Target, a DUF3558 domain-containing protein from Saccharopolyspora: MSHSRSRVLAAGVVLTGALAACTGGGPTGDEAPQSSQRTQAQTGPEISDPRSPFAVELCALLPADAATSLGLEPTGKVDDSPKISPDTSDSCVWRSADRHTSVSLAPIKDRSIQVYYDNKSAFSDYQELTIAGYPAVRANQGDPAKDGFCVVFAAVSERDMLFAFTHDISKTDPCGLAQKALEASIPTLPPAK
Parent nanobody at the start: QVQLVETGGGLVQAGGSLRLSCAASGNILGKNPTGWFRQAPGKQRELVAAIINESRINYADSVKGRFTISRDNTKGSVYLQMNSLKPEDTAVYYCAAAPKYDDPFFRQYWGRGTQVTVSS

The predicted pose of the binder on its target:
């Protein structure tokens, strides 16, 4: 690469200054790691009738008659397939007979709905809902109408959520199906203590 | 719809090497957890290697020291370098990605797979 040169008669480099950018990087000393400062308890709405989604078997999360009312086979199947993240929980999957439609349900531990409220901008498809009397969010990074996928989260207690994931190849209404599955599931959950 | 495409599979002698590549439209692979899985005949699909985030990479015990996962964030491509291949590495290899902020723990995008066959 040829060197572009200014017509310099002087021998030296006149620009050696490191820019002393004194931005407000904070002086921060080396802070000790925050050991217990991620408190979940100060966020999210109070839940007046909390339910325990972990107190039922995965494939009991949706009753058989509710599954058939939604066009699904009455018996679900546990999906314990390996996940990229070790933090991912197992689910139960119900499918239609032609396998064009599926609904997955999974409990989520130690997750406040406030996480979604605080991160709305991460989702191109975001809507706050009430499902079976519980706060819920539809929060998708894609477009459910184009993708045929929808995820909906319901806060069934202050600490636990019930998750619904729908895939619908015909793309009719995957989000409506996810909401209906949660509406059918949540009333069957035992009370949380 | 996001589609992942694997390339680089084939037939190789034991002790040999292959490099698998995974591409997707857009940069879904660059910021999301991504990984390689494999499924041998009659076996369940298993995780081989995963990039969870910028500083966390996991390998299956059976491939540690032989396989390396890497990512090109500029091209949005993920690679699996497989060295010292053994006949038990014979499988269909799948690329997968899981959207980070969607956190629907079970919505993983999958490729169609590429066959790797290691002859003894």
């Amino acid at each position: 690469m040829s060197h572009s040169r200014s017509r310099v008669l002087a021998a030296g480099v006149v620009l050696t200054g490191a820019l002393a950018a004194c931005t407000g990087g904070g002086p921060t000393g080396d802070e000790a790691p925050q050991s217990s400062q991620r408190t979940q308890a100060q966020t999210g709405p109070e839940i007046s009738d909390p339910r325990s989604p972990f107190a039922v078997e995965l494939c009991a999360l949706l009753p058989a008659d509710a599954a058939t009312s939604l066009g699904l086979e009455p018996t679900g199947k546990v999906d314990d397939s390996p996940k990229i993240s070790p933090d991912t929980s197992d689910s139960c999957v119900w499918r239609s007979a032609d396998r064009h439609t599926s609904v997955s349900l999974a409990p989520i531990k130690d997750r406040s709905i406030q996480v979604y409220y605080d991160n709305k901008s991460a989702f191109s498809d975001y809507q706050e809902l009430t499902i079976a009397g519980y706060p819920a969010v539809r929060a998708n990074q894609g477009d459910p109408a184009k993708d045929g996928f929808c995820v909906v989260f319901a806060a069934v207690s202050e600490r636990d959520m019930l998750f619904a994931f729908t895939h619908d190849i015909s793309k009719t209404d995957p989000c409506g199906l996810a909401q209906k599955a949660l509406e059918a599931s949540i009333p069957t959950l035992p009370p949380a203590k | 719809q996001v589609q992942l495409v694997e390339t680089g599979g084939g037939l190789v002698q034991a002790g040999g090497s292959l490099r698998l590549s995974c591409a997707a439209s857009g940069n879904i692979l660059g910021k999301n957890p991504t990984g390689w899985f494999r499924q041998a005949p009659g076996k369940q699909r298993e995780l081989v290697a995963a990039i969870i985030n910028e500083s966390r990479i996991n390998y299956a015990d059976s491939v540690k020291g032989r396989f390396t996962i890497s990512r090109d964030n500029t091209k949005g491509s993920v690679y699996l370098q497989m060295n010292s291949l053994k006949p038990e590495d014979t499988a269909v290899y799948y690329c997968a990605a899981a959207p980070k902020y969607d956190d629907p723990f079970f919505r993983q995008y999958w490729g169609r797979g590429t066959q790797v066959t290691v002859s003894s």
Every structure and every binding effect described here is computed, not measured in the laboratory; residues are numbered sequentially along each chain.

The first mutant carries two neighboring substitutions in the binder's CDR3, D103L and P104D. The model does not settle on a pose for the parent sequence, so what D103 and P104 touch is unknown. In comparison to the parent, the binder carrying D103L and P104D shows a plain predicted gain in affinity for the target, and both substitutions are carried forward. In the new model, the backbone of L103 hydrogen-bonds to target T88, and D104 rests against target I108. With no earlier pose to compare, the contacts cannot explain the gain or divide it between the two.

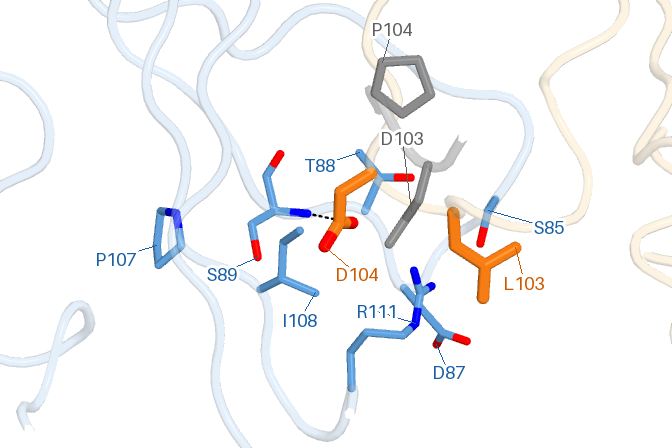
D103L and P104D in close-up, with the old binder laid onto the new pose: old side chains gray, new ones orange, and target residues, including T88 and I108, blue. The close-ups each come from a single predicted structure, whose polar contacts are dashed; some don't hold up in repeat predictions, and the text doesn't count them.

The next mutant combines G35L in CDR1 with L103V in CDR3. In the parent sequence, G35 makes only slight contact with target I84, while L103 offers its backbone hydrogen bond to T88. In terms of predicted binding, G35L with L103V is a large step backward from the parent, which stays as it was. The model no longer places the binder reliably, so neither new side chain can be assigned a contact. Putting leucine where there was no side chain may crowd CDR1, but the pair cannot be separated.

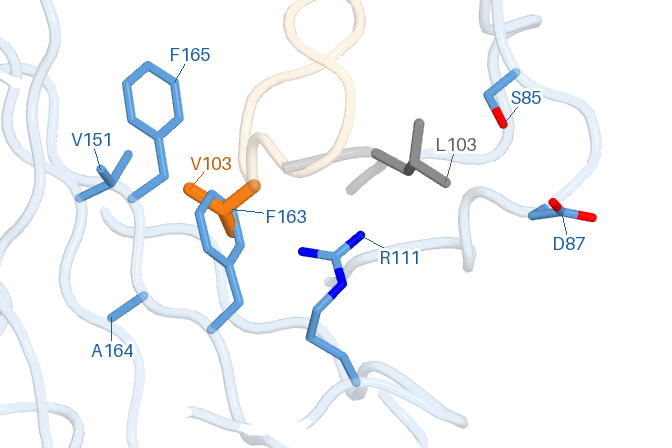
L103V, with the variant laid onto the parent's pose, near target residues T88's neighbors S85 and D87, and R111, V151, F163, A164 and F165.

R107Y is a single substitution near the end of CDR3. In the parent, R107 lies against two aromatic target residues, F149 and F165. What happens to predicted binding with R107Y is that it stays about where it was, and R107 remains in the parent. Y107 covers the same two phenylalanines, although the pose shifts: F105 and F106 gain contacts with S85 and I108, while Y101 loses hydrogen bonds to R111 and N119. Arginine's long chain and tyrosine's ring can probably both cover this aromatic surface.

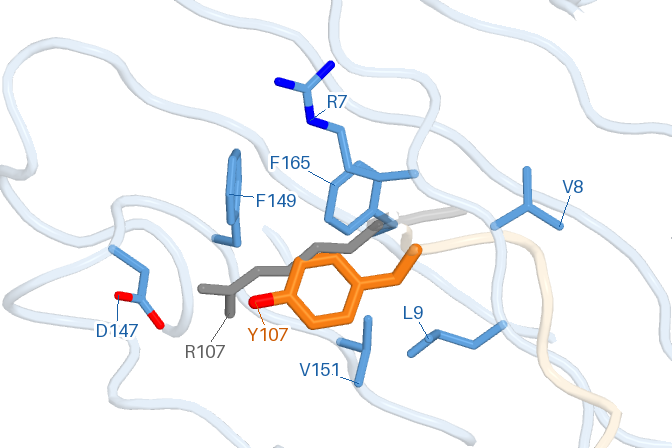
R107Y, with the old binder laid onto the new pose, near target residues F149 and F165.

A97Q changes a small CDR3 residue that only grazes target I84. For the A97Q variant, we'd expect binding to be on par with the parent's, and A97 is kept. Q97 grazes I84 just as lightly. A larger, polar side chain that finds no new partner plausibly has little to add.

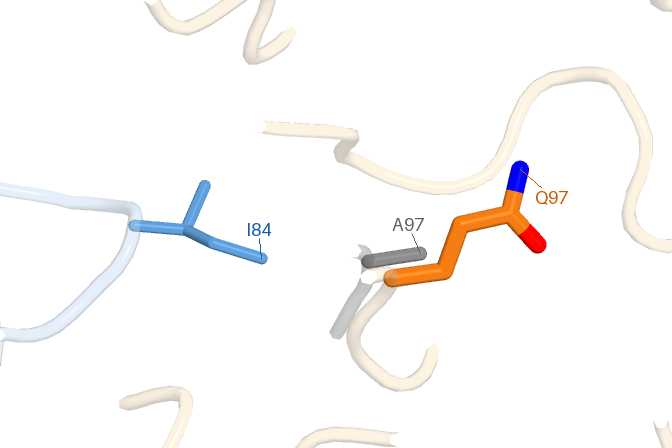
A97Q beside target residue I84.

T34S in CDR1 and F105K in CDR3 come together. T34 lightly touches target I84, and F105 packs against target F163. Variant T34S plus F105K, scored against the target: a plain predicted loss in affinity. The parent is unchanged. The model gives no dependable position for either new residue. Exchanging an aromatic ring for a charged lysine beside a phenylalanine is a likely contributor, though T34S is not tested apart from it.

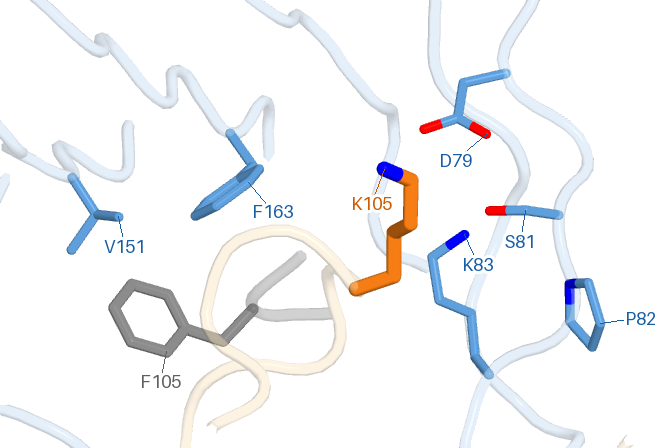
F105K, with the variant laid onto the parent's pose, near target residues V151 and F163.

T34V in CDR1 is now paired with D102S in CDR3. T34 has its light contact with I84, and D102 packs against target F153. In comparison to the parent, the binder carrying T34V and D102S shows a plain predicted gain in affinity, and the parent now holds V34 and S102. V34 still only brushes I84. The S102 side chain hydrogen-bonds to the backbone of target A139 and keeps its contact with F153. The pose also shifts, bringing L103 against Y116 and F123 while Y101 gives up several hydrogen bonds. Small, uncharged serine seems to suit this spot, but the gain belongs to the pair.

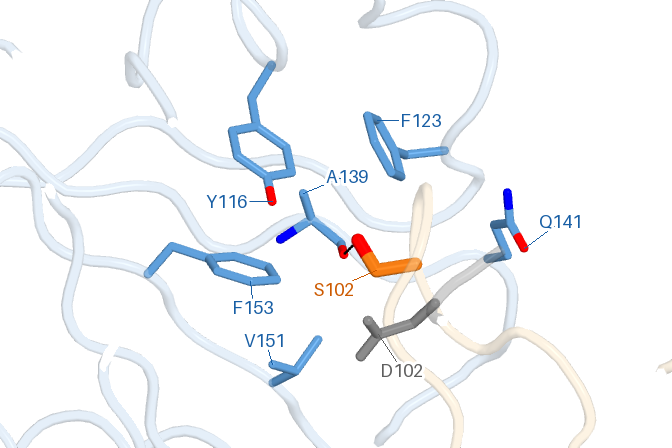
D102S, with the old binder laid onto the new pose, near target residues A139 and F153.

Four substitutions arrive at once: L29G in CDR1, and P99V, K100R and R107Y in CDR3. L29 and P99 have no steady target contact, K100 grazes target Q141, and R107 packs on F149, F165 and H167, with a hydrogen bond to H167. In terms of predicted binding, this combination is a plain improvement over the parent, and all four are carried forward. G29 and V99 still lack steady partners. R100 now packs on Q141, and Y107 keeps F149 and F165 but loses H167. In the shifted pose, F105 reaches V151 and Y109 reaches F149, while R56 loses its salt bridge with D87. The added aromatic contact may help, but no single substitution can claim the result.

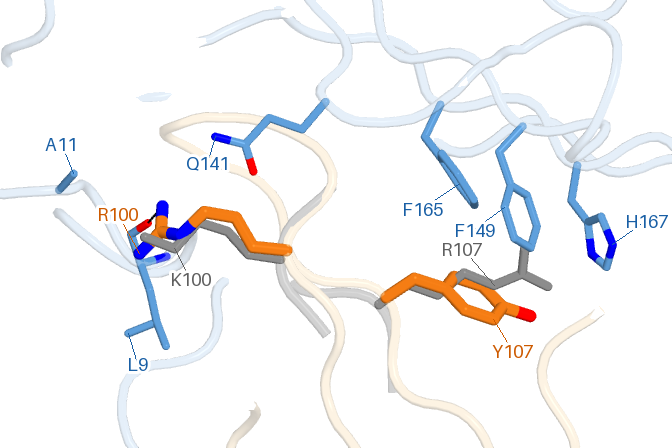
K100R and R107Y near target residues Q141, F149, F165 and H167.

A98E alters a CDR3 alanine that lightly touches target I84. What happens to predicted binding with A98E is that it goes up plainly, and E98 joins the parent. The E98 side chain hydrogen-bonds to both the backbone and the side chain of target S85, and it packs on I84. Contacts from Q108 to K83 and from W110 to P82 disappear. The new hydrogen bonds, out of alanine's reach, probably outweigh those losses.

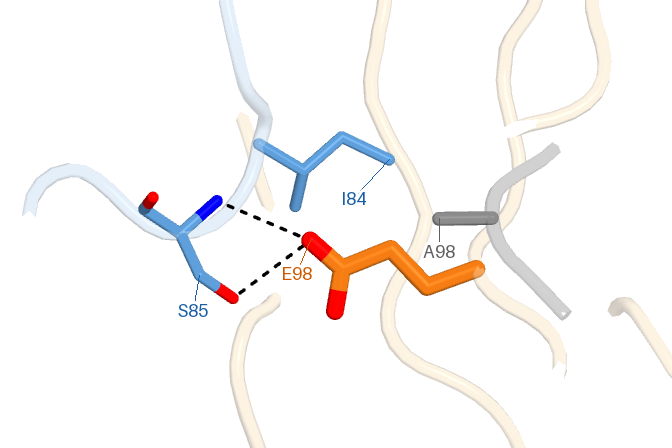
A98E beside target residues I84 and S85.

This mutant joins I52V and R56D in CDR2 to L103V and D104N in CDR3. In the parent, I52 packs on target I84; R56 lies near P86 and D87; L103 packs on V115, Y116 and F123; and D104 forms a salt bridge with R111, hydrogen-bonds to Y116 and packs on I108 and F153. For this variant, we'd expect binding to be far weaker than the parent's, which is retained. V52 only skims I84, D56 has no steady contact, V103 keeps only F123, and N104 merely grazes R111. Asparagine lacks the charge needed for the salt bridge, a likely part of the loss, but four changes are mixed here.

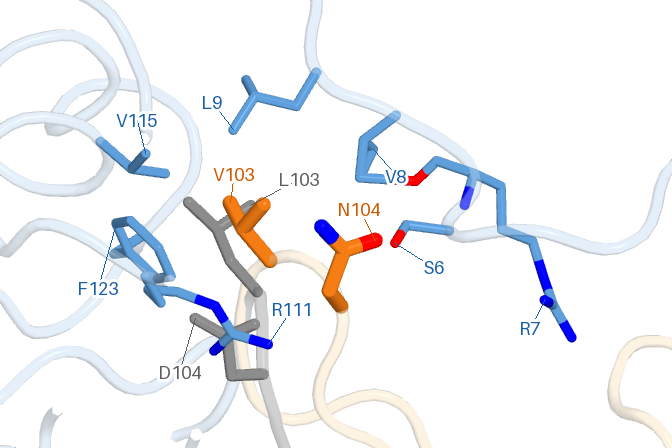
L103V and D104N near target residues R111, V115 and F123.

P33A is a lone CDR1 substitution at a residue lightly touching target I84. Variant P33A, scored against the target: a plain predicted loss in affinity, so P33 stays. A33 touches I84 and S85 just as lightly, and W110 even regains P82. The contacts do not explain the drop; greater loop flexibility without proline is one possibility.

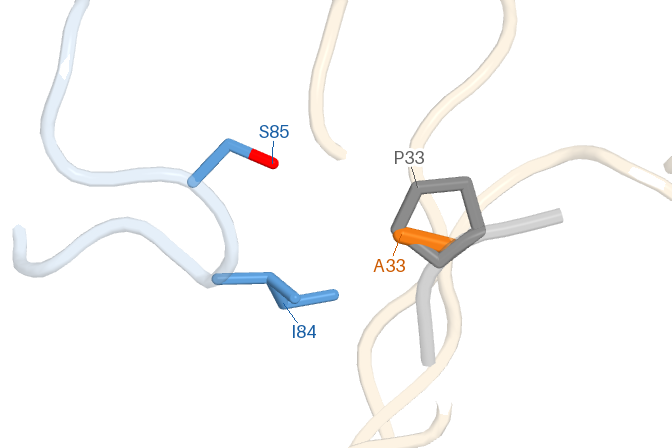
P33A beside target residues I84 and S85.

D104E tests the same charge on a longer side chain. D104 has its salt bridge with target R111, backbone and side-chain hydrogen bonds to Y116, and packing on I108, R111, Y116 and F153. In comparison to the parent, the binder carrying D104E shows a plain predicted loss of affinity, and D104 stays. E104 preserves the salt bridge, the packing and the backbone hydrogen bond, but not the side-chain hydrogen bond to Y116. The extra length probably fits this site less well.

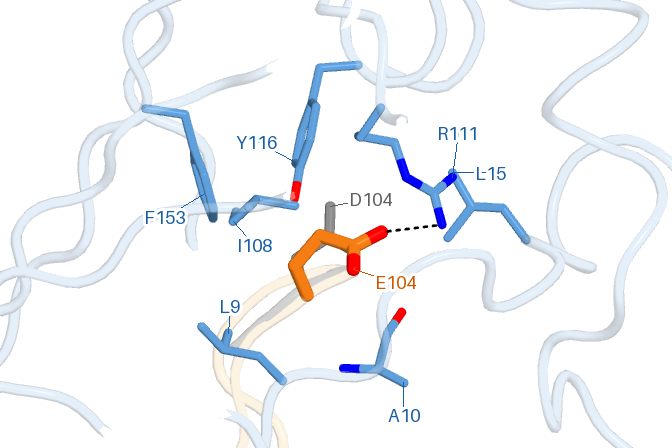
D104E near target residues I108, R111, Y116 and F153.

A97F places a large aromatic ring where A97 grazes target I84. In terms of predicted binding, A97F is neither a gain nor a loss relative to the parent, and A97 remains. The pose shifts, yet F97 still makes only light contact with I84. As with glutamine, added size alone appears to find no useful partner here.

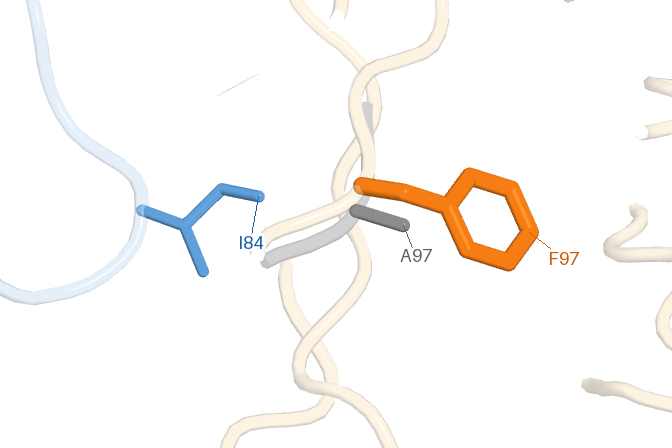
A97F beside target residue I84.

V34N in CDR1 is combined with S102N, L103M and F106L in CDR3. V34 grazes I84; S102 hydrogen-bonds to the backbone of A139 and packs on F153; L103 packs on V115, Y116 and F123; and F106 packs on R7, L9 and T88, with a backbone hydrogen bond to R7. What happens to predicted binding with this set is that it goes down sharply, and none of the four is kept. N34 still grazes I84, and N102 keeps the A139 hydrogen bond. M103, however, retains only V115, L106 barely reaches S85, and D104 loses contacts with Y116. The weakened nonpolar packing is a reasonable suspect, though the cause cannot be pinned to one residue.

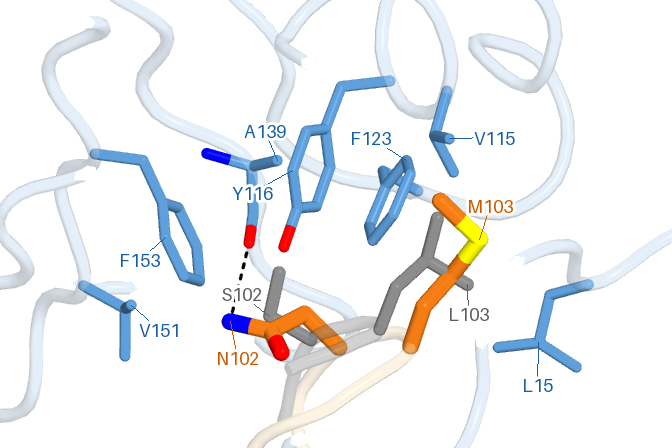
S102N and L103M near target residues V115, Y116, F123, A139 and F153.

F106S replaces that CDR3 phenylalanine, with its packing on R7, L9 and T88 and its backbone hydrogen bond to R7, by a small polar residue. For the F106S variant, we'd expect binding to be plainly stronger than the parent's, and S106 is carried forward. S106 only grazes S6 and R7, so the listed contacts shrink and do not explain the gain.

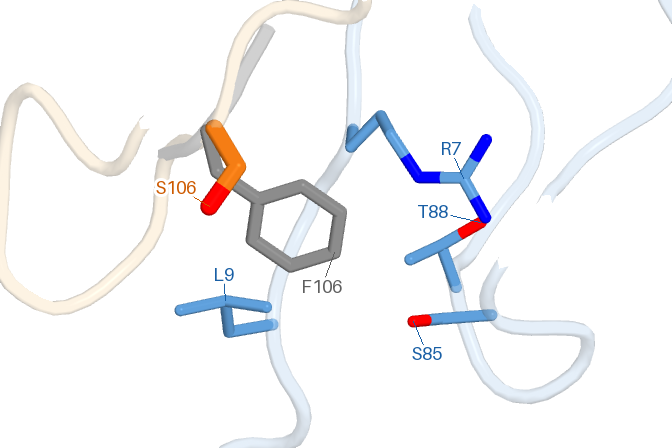
F106S near target residues R7, L9, S85 and T88.

Y107Q tests the position that packs on target S4, F149 and F165. Variant Y107Q, scored against the target: a plain predicted loss in affinity, so Y107 stays. Q107 only skims F165, and Y109 loses its contact with F149. Glutamine has no aromatic ring to cover the phenylalanines, which probably accounts for much of the drop.

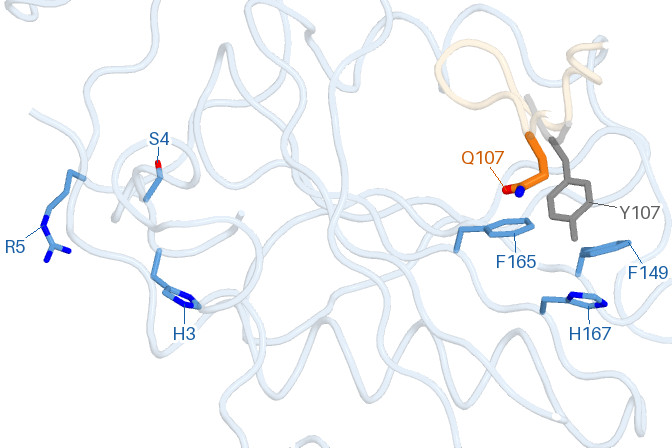
Y107Q near target residues S4, F149 and F165.

The best design overall is therefore the parent carrying S106, with a predicted affinity far above the starting binder's: QVQLVETGGGLVQAGGSLRLSCAASGNIGGKNPVGWFRQAPGKQRELVAAIINESRINYADSVKGRFTISRDNTKGSVYLQMNSLKPEDTAVYYCAAEVRYSLDFSYQYWGRGTQVTVSS

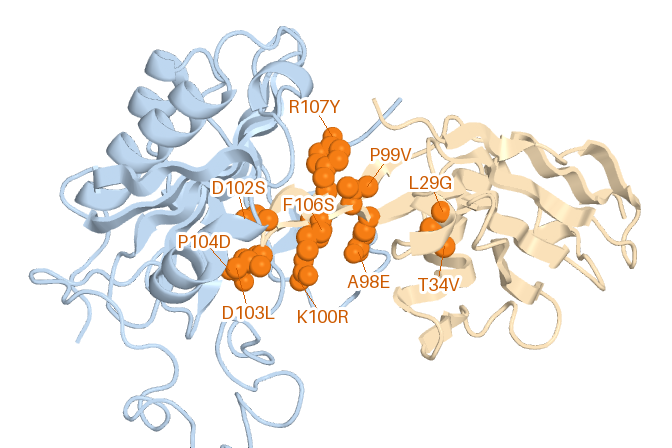
The whole final complex, with the target pale blue, the binder pale orange and side chains that differ from the start shown as orange spheres.

The predictions favor a binder that reaches this target mainly through CDR3. At 104 they favor aspartate, whose charge pairs with target R111; glutamate keeps that pairing but is predicted to bind less well. At 107 an aromatic tyrosine suits F149 and F165. Arginine matched it in an early parent, whereas glutamine falls short. At 98, glutamate does well by hydrogen-bonding to S85. Position 102 appears to suit a small polar serine beside A139 and F153, though its gain came alongside T34V.

Nonpolar side chains look right at 103, facing Y116 and F123, and at 105, facing V151, F163 and F165. Leucine is the safer choice at 103, since valine and methionine appear only in losing combinations, and lysine at 105 is doubtful for the same reason. Around this core, I52, F37 and W110 cover I84 and P82, and Q108 hydrogen-bonds to the backbone of P82 and I84. Position 97 tolerates changes without rewarding them, proline is preferred to alanine at 33, and serine is preferred to phenylalanine at 106 even though it touches less. A larger contact surface is thus no guarantee of stronger predicted binding.